# Editing a nanobody against Streptococcus pseudoporcinus GCN5

The starting design was a nanobody (VHH) modelled against the N-acetyltransferase GCN5 of Streptococcus pseudoporcinus. All structures and binding effects here are a prediction model's best estimates, and none was measured. Residues are numbered sequentially along each chain, not by an antibody scheme.

Starting nanobody: QVQLQESGGGLVQAGGSLRLSCAASGNTRYTGSIGWYRQAPGKEREFVAAIKFWGPPHYADSVKGRFTISRDNAKNTVYLQMNSLKPEDTAVYYCASWGGEYWGQGTQVTVSS

Target: MGHVTVFAEDADKTEGSFACMVVIRELDSSEVDRVAEIWLKMNKITHDYIDSSFWDKNLAEVRSQFLESEIYVAVDKQNICGFIGLTGEFVAGLFVETHYQSKGIGKQLLNTAKHYHTHLDLHVYSANQKAIKFYLSQGFEIDSVGVDASTNQKEYLLSW

Here is the predicted structure of the unmutated complex.
């Protein structure tokens, strides 16, 4: 399971049904703990086969990385419910809280990144068909295939 | 285009520590996932550890608990802290980009008994 996932999921259904009206804006530095909380929760859910304490131990390091990253948040009535983070042109993560999934928030976050960038790259495991389908529907293309040596899993480099 | 430069190798007594650095530059599509590999004489190159942006580090079973991989994105550098070194850790250590397309020149680590 790649770190660029994936709770921004079923865009085909969202485009055919309805979209959630949220405000997309830049992260304020005072909100770093909130996005770190989302990062923590979503990874524990996605990687339930990993000891939860692993994510807790890595939180401080990831929090410091957020302070140096380009981050946009999705806000519903003052509640941050998702975010997208970039390092340069690379999408490091796209997270939408469970209750807010399948409502078009992932697409809105990604469109914000597209507004400020002329090119985007990301990695996604080939086994993660839901994320792949989403990104392909958003105009990404498979650029190349590699193997994540640490997991021996096939990954795609997707590019917009 | 990616460039990777290892440093920090050397000779150390068993039980000692070394810290390797991999300075990376170039397209973030390849430097967002950096791995350490090692190759002892007469053996195949083997995976040691890897780290991605915002993700958990991964380790080979043979080094878990002794080695720690980390990254400093401001310096675009990945580190391998190697503690409790054993003679069997003796090898040339390489850093490599995502997909194995770009490799550093390697740095020698020698652990004496």
């Amino acid at each position: 399971m790649g770190h660029v996932t994936v709770f921004a999921e079923d865009a085909d259904k969202t485009e055919g049904s309805f979209a959630c009206m949220v405000v997309i804006r830049e992260l304020d530095s005072s909100e770093v703990d909130r996005v770190a909380e989302i990062w923590l929760k979503m990874n524990k859910i996605t990687h339930d086969y990993i000891d939860s304490s692993f994510w807790d131990k890595n939180l401080a390091e990831v929090r410091s990385q957020f302070l140096e990253s380009e981050i946009y948040v999705a806000v519903d009535k003052q509640n941050i419910c998702g975010f997208i983070g970039l390092t340069g042109e690379f999408v490091a993560g796209l997270f939408v809280e469970t209750h807010y999934q399948s409502k078009g928030i992932g697409k809105q976050l990604l469109n914000t990144a597209k507004h400020y960038h002329t090119h985007l790259d990301l990695h996604v495991y080939s086994a993660n068909q839901k994320a792949i389908k989403f990104y392909l529907s958003q105009g990404f293309e498979i650029d190349s295939v590699g193997v994540d040596a640490s997991t021996n899993q096939k990954e795609y480099l997707l590019s917009w | 285009q990616v460039q990777l430069q290892e440093s920090g190798g050397g000779l150390v007594q068993a039980g000692g520590s070394l810290r390797l650095s991999c300075a990376a530059s170039g397209n973030t599509r390849y430097t967002g996932s950096i791995g350490w590999y090692r190759q002892a004489p007469g053996k195949e190159r083997e995976f040691v550890a890897a780290i991605k942006f915002w993700g958990p580090p991964h380790y080979a079973d043979s080094v878990k608990g002794r080695f720690t991989i980390s990254r400093d994105n401001a310096k675009n550098t990945v580190y391998l802290q190697m503690n409790s070194l054993k003679p069997e850790d003796t090898a040339v250590y390489y850093c490599a980009s995502w997909g194995g397309e770009y490799w550093g020149q390697g740095t020698q680590v020698t652990v004496s008994s």

The binder's CDR2 lay across the target's helices and strands, with Trp54 in a pocket lined by target residues including Phe66, Ile71, Phe83 and Phe95. Binder Lys52 formed salt bridges with target Asp148 and Glu155, as did CDR1's Arg29 with target Asp121 and Asp143. From CDR3, Trp98 rested on the target's strands around His123 and Leu157, while framework Tyr37 and Phe47 met the target loop at Ala149 and Ser150.

## 1. p.Pro56Phe

Computed binding went down with p.Pro56Phe in CDR2. The proline had nestled against target Phe54 and Trp55, whereas phenylalanine met Asn58 instead, and binder Trp54 lost its backbone hydrogen bond to target Trp39. Proline's compact, rigid ring probably helped shape the loop for this helical surface.

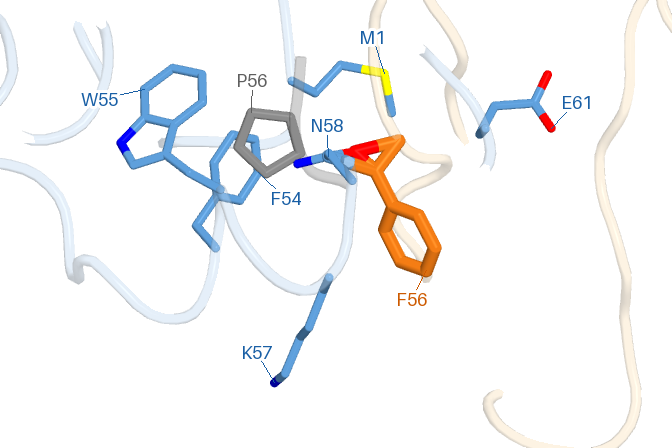
The p.Pro56Phe edit near target Phe54, Trp55 and Asn58, with the old side chain gray, the new one orange and target residues blue. Each close-up shows one of several predicted models, with close polar atoms joined by dashes; a bond that most other predictions lack is treated as absent in the text.

## 2. p.Lys52Arg

With p.Lys52Arg in CDR2, computed binding went up, making this the current lead. Arginine kept the salt bridges to target Asp148 and Glu155 and packed against Asp148, though lysine's contacts with target His3 and Tyr125 disappeared. Its broad guanidinium group may span the acidic pair better.

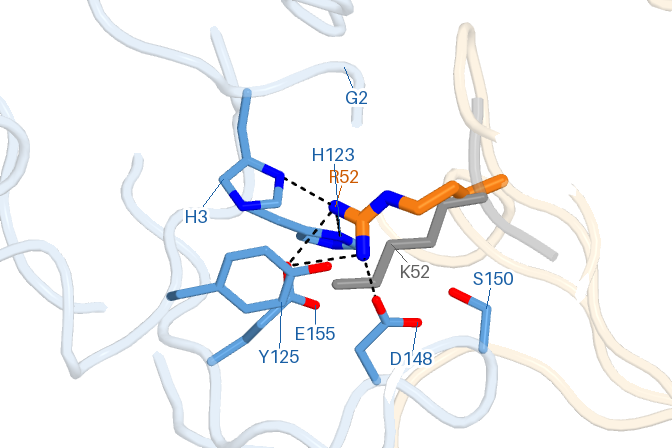
The p.Lys52Arg edit with target His3, Tyr125, Asp148 and Glu155.

## 3. p.Gly55Leu

The CDR2 edit p.Gly55Leu left computed binding about level and was not kept. Glycine had only grazed target Val62. Leucine reached target Trp55, but binder Pro56 lost its hold on that ring, so one contact may simply have replaced another.

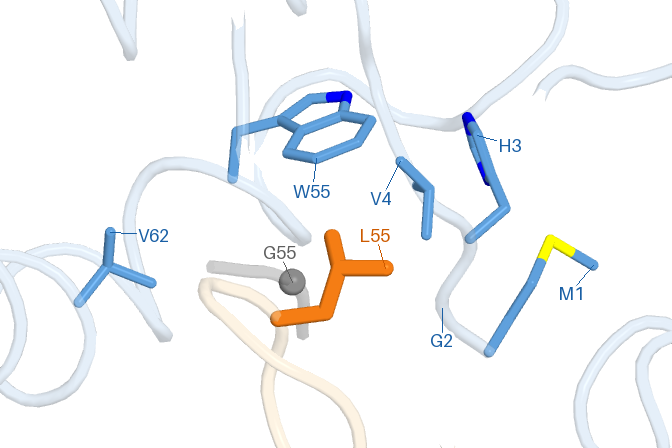
The p.Gly55Leu edit with target Trp55 and Val62.

## 4. p.Gly32Ala

In CDR1, p.Gly32Ala sent computed binding up and joined the current lead. Where glycine had brushed target Phe90 and His123, alanine's methyl group sat against the Phe90 ring. Binder Arg29 also regained a backbone hydrogen bond to target His123. The methyl plausibly filled a small gap and steadied the loop.

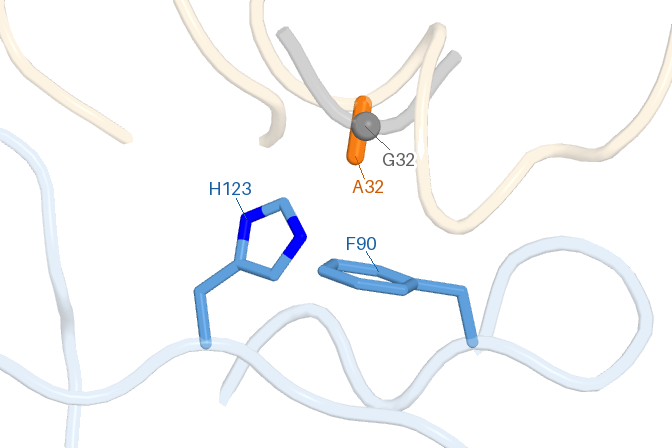
The p.Gly32Ala edit with target Phe90 and His123.

## 5. p.His58Glu

Computed binding hardly moved after p.His58Glu in CDR2, so histidine stayed. It had touched target Met1 and Ser150, and glutamate retained only Ser150. The contact with the target's N-terminus apparently mattered little.

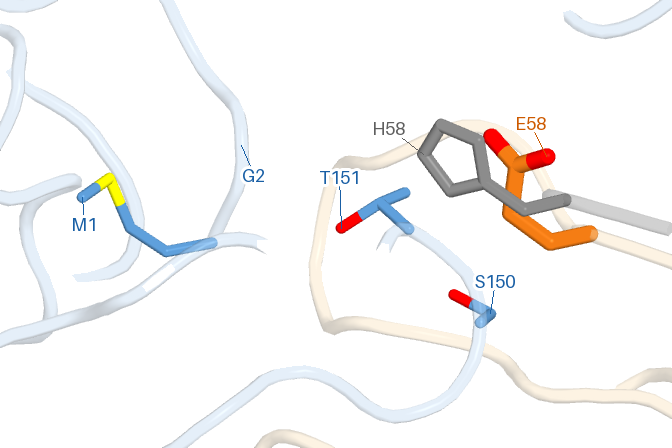
The p.His58Glu edit with target Met1 and Ser150.

## 6. p.Gly55Ala and p.Pro57Thr

Together, p.Gly55Ala and p.Pro57Thr in CDR2 made no clear difference to computed binding, and the pair was dropped. Alanine reached target Met1, while threonine traded proline's packing on target Phe54 and Asn58 for a hydrogen bond to Asn58. Elsewhere, binder Pro56 gained target Trp39, but Arg29 lost its contacts with target His123 and Leu157. Gains and losses may have cancelled.

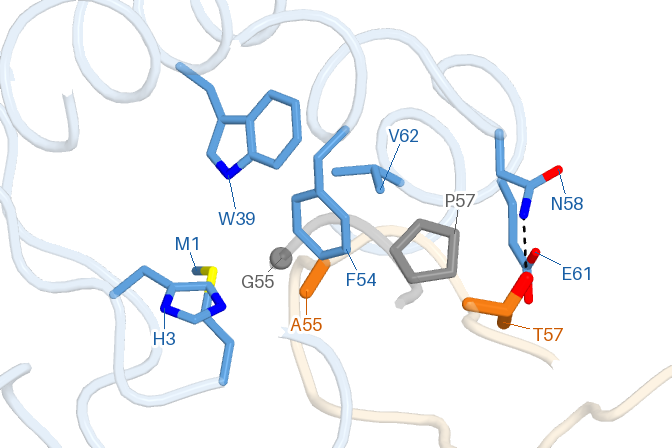
The p.Gly55Ala and p.Pro57Thr edits with target Met1, Phe54 and Asn58.

## 7. p.Trp54Phe and p.Gly55Ala

Computed binding went up when p.Trp54Phe was paired with p.Gly55Ala in CDR2, and both entered the current lead. Phenylalanine preserved the backbone hydrogen bonds to target Trp39 and Gln65 and still packed on Gln65, Phe66, Ser69, Gly85 and Ala92. It gave up tryptophan's reach to target Ile71, Phe83, Gly93 and Phe95, and its hydrogen bond to Ser69.

Alanine only skimmed target Val62 and Gln65. Elsewhere, binder Thr28 settled on target Phe90 and Pro56 on target Trp39. This step alone could not apportion the credit.

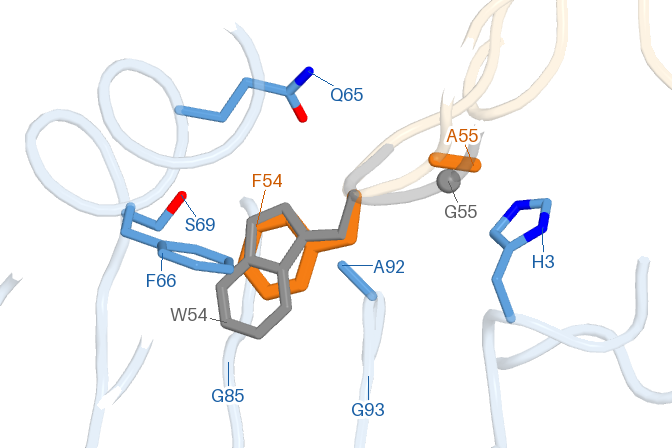
The p.Trp54Phe and p.Gly55Ala edits with target Gln65, Phe66, Ser69 and Ala92.

## 8. p.Phe54Trp

Restoring tryptophan with p.Phe54Trp brought computed binding down, so the current lead kept phenylalanine. The larger ring recovered its deeper pocket contacts, but binder Thr28 left target Phe90 and Arg29 lost its backbone bond to target His123. With Ala55 present, the smaller ring was therefore preferred, perhaps because it let CDR1 seat better.

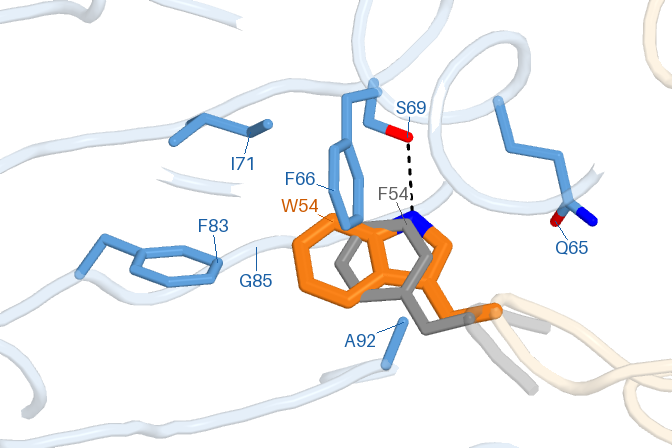
The p.Phe54Trp edit with target Phe66, Ser69, Ile71 and Phe83.

## 9. p.Ser33Ala

After p.Ser33Ala, computed binding was essentially unchanged, and the edit was set aside. Neither side chain at this CDR1 position touched the target consistently, so the hydroxyl seemed dispensable.

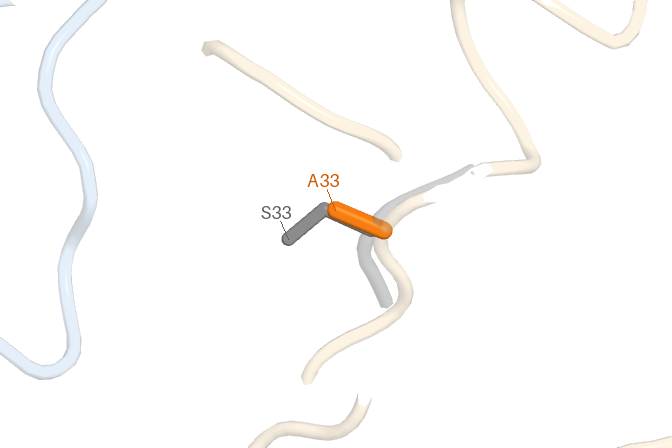
The p.Ser33Ala edit, with no target residue near enough to draw.

## 10. p.His58Glu and p.Glu101Arg

Combining p.His58Glu with p.Glu101Arg in CDR3 took computed binding down, and neither was adopted. Glutamate 58 touched target Ser150 as histidine had. Arg101 hydrogen-bonded to the backbone of target Val145, where the original glutamate had no lasting contact. These contacts did not explain the decline, although step 5 made position 101 the likelier cause.

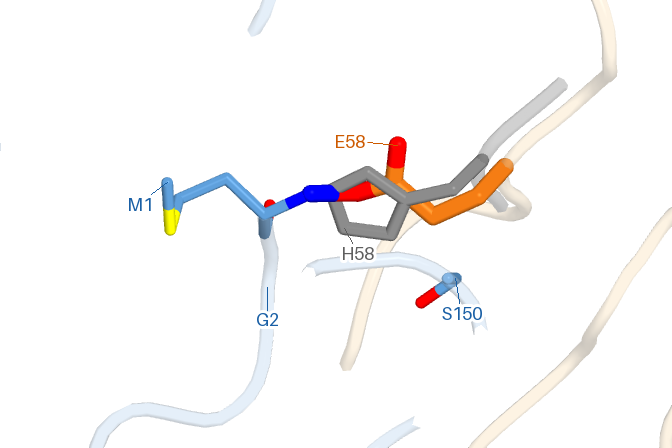
The p.His58Glu edit with target Met1, Gly2 and Ser150.

## 11. p.Arg52Ile and p.Phe53Val

The CDR2 pair p.Arg52Ile and p.Phe53Val drove computed binding far down and was discarded. Isoleucine merely grazed target Gln65, forfeiting arginine's salt bridges to Asp148 and Glu155 and its bond to His3. Valine kept target Phe90 but exchanged Thr87 for Ala92. Leaving the acidic pair without a partner was probably costly, though the smaller side chain at 53 could also have contributed.

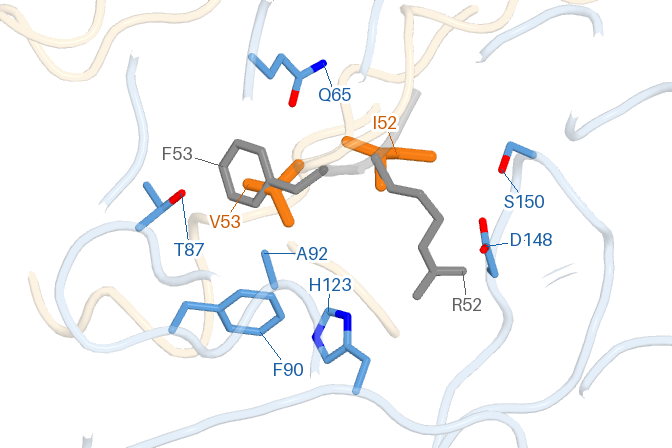
The p.Arg52Ile and p.Phe53Val edits with target Gln65, Thr87, Phe90 and Asp148.

## 12. p.His58Glu and p.Gly100Pro

Computed binding went down sharply with p.His58Glu plus p.Gly100Pro in CDR3, leaving the current lead in place. Glutamate added hydrogen bonds to target Met1, Gly2 and Ser150. Proline lightly touched target Ser144 and Leu157, where glycine had made no stable contact. Meanwhile, binder Thr28 lost target Phe90, and Arg29 lost its packing on target Asp121 and its bond to His123. The new hydrogen bonds apparently could not offset this rearrangement.

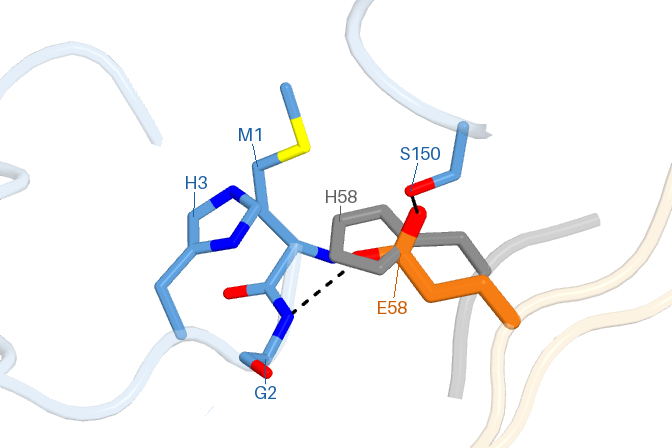
The p.His58Glu edit with target Met1, Gly2, His3 and Ser150.

## 13. p.Phe54Tyr and p.Gly99Ala

Introducing p.Phe54Tyr with p.Gly99Ala in CDR3 held computed binding roughly steady, and the current lead stood. Tyrosine kept phenylalanine's contacts, adding target Gly93 and a hydrogen bond to Ser69. Alanine pressed on target Gly146, which glycine had only brushed. The pocket seemed to tolerate a hydroxyl on the smaller ring, at least in this pairing.

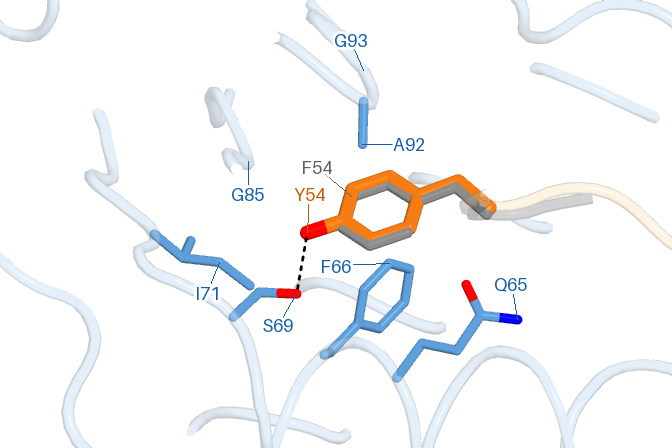
The p.Phe54Tyr edit with target Gln65, Phe66, Ser69 and Gly93.

## 14. p.Gly100Pro

On its own, p.Gly100Pro sent computed binding steeply down and was rejected. Proline again skimmed target Ser144 and Leu157, while binder Thr28 lost target Phe90 and Arg29 lost His123 and Leu157. This edit alone could thus account for step 12. Glycine probably permits a CDR3 backbone shape that proline forbids.

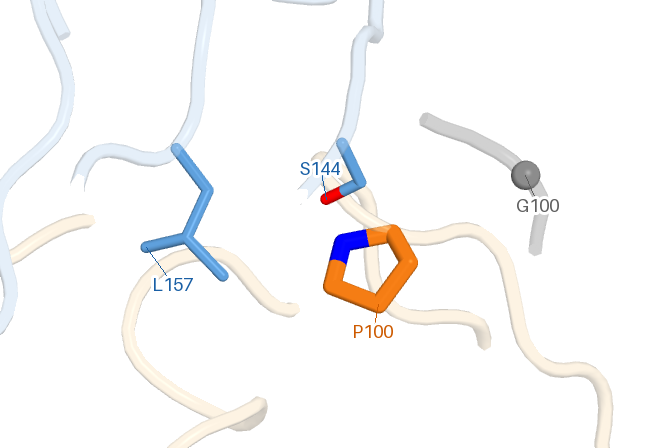
The p.Gly100Pro edit with target Ser144 and Leu157, the old binder laid onto the new pose.

## 15. p.Glu101Arg

Computed binding went down with p.Glu101Arg alone, so glutamate remained. Arginine made only glancing contact with target Ser144 and Val145. CDR3 gained contacts nearby, including a backbone hydrogen bond from Gly99 to target Val147, but CDR1 lost the Thr28 contact with target Phe90 and the Arg29 bond to target His123. Step 10 declined without those losses, so the cause remained uncertain.

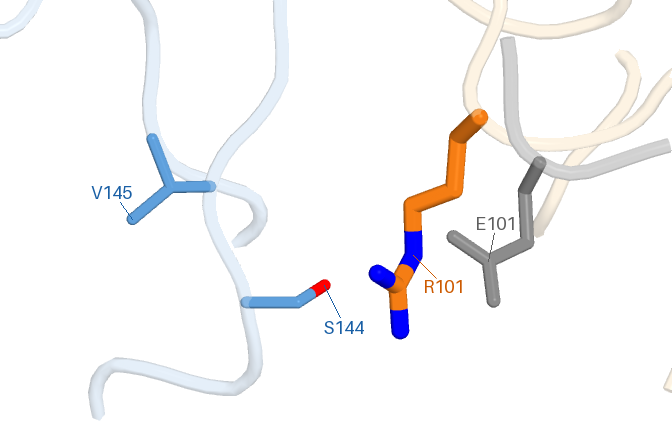
The p.Glu101Arg edit with target Ser144 and Val145.

## 16. p.Ala55His

The CDR2 edit p.Ala55His had little effect on computed binding and was not carried forward. Whereas alanine had skimmed target Val62 and Gln65, histidine packed on target His3 and hydrogen-bonded to its backbone. As with leucine earlier, extra contact here brought no evident benefit.

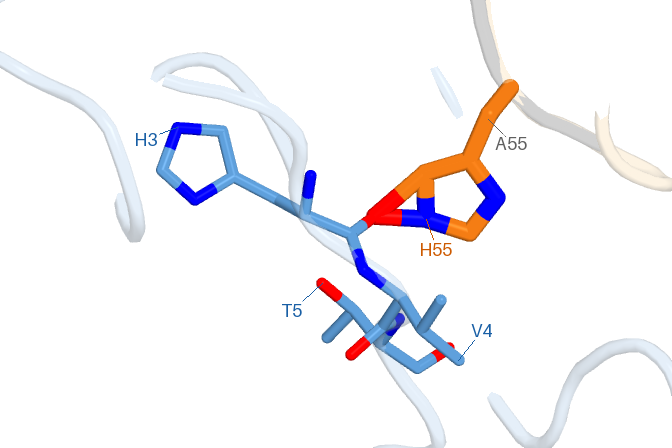
The p.Ala55His edit with target His3, Val4 and Thr5.

## 17. p.Ala32Thr and p.Arg52Gln

With p.Ala32Thr and p.Arg52Gln, computed binding went down heavily, and both were dropped. Threonine still met target Phe90, though binder Thr28 no longer did, and Arg29 lost target His123 and Leu157. Neutral glutamine touched target Met1 and formed no salt bridges. As in step 11, the lost positive charge was a likely cause, but crowding by threonine could not be excluded.

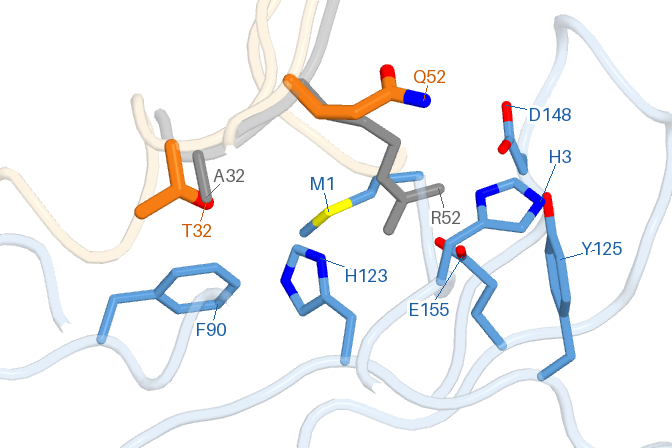
The p.Ala32Thr and p.Arg52Gln edits with target Met1, Phe90, Asp148 and Glu155.

## The resulting design

The best design came from step 7 and carried p.Gly32Ala, p.Lys52Arg, p.Trp54Phe and p.Gly55Ala. Its computed binding was far above the start's, and its interface was predicted with confidence.

Final nanobody: QVQLQESGGGLVQAGGSLRLSCAASGNTRYTASIGWYRQAPGKEREFVAAIRFFAPPHYADSVKGRFTISRDNAKNTVYLQMNSLKPEDTAVYYCASWGGEYWGQGTQVTVSS

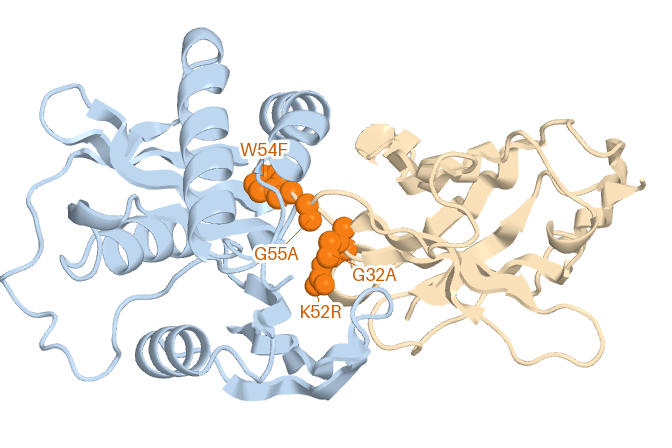
The whole final complex, with the target pale blue, the binder pale orange and side chains that differ from the start as orange spheres.

## What this target wants from a binder

The predictions favored a positive charge at binder position 52, preferably arginine, facing target Asp148 and Glu155. At 54 they favored phenylalanine over tryptophan in the pocket by target Phe66, with tyrosine apparently tolerated. Proline suited position 56, against the target's Trp39, Phe54 and Trp55, and alanine suited 32, joining binder Thr28 and Phe53 around target Phe90.

Binder Arg29, paired with target Asp121 and Asp143, and Trp98, lying across the strands, also carried the modelled interface, although neither was varied. Positions 33, 55 and 58 appeared tolerant of the residues tried.

The predictions argued against proline at 100, arginine at 101, phenylalanine at 56 and, from paired edits only, an uncharged residue at 52. Extra local contacts often failed to raise computed binding, especially when CDR1 lost its hold on target Phe90 and His123.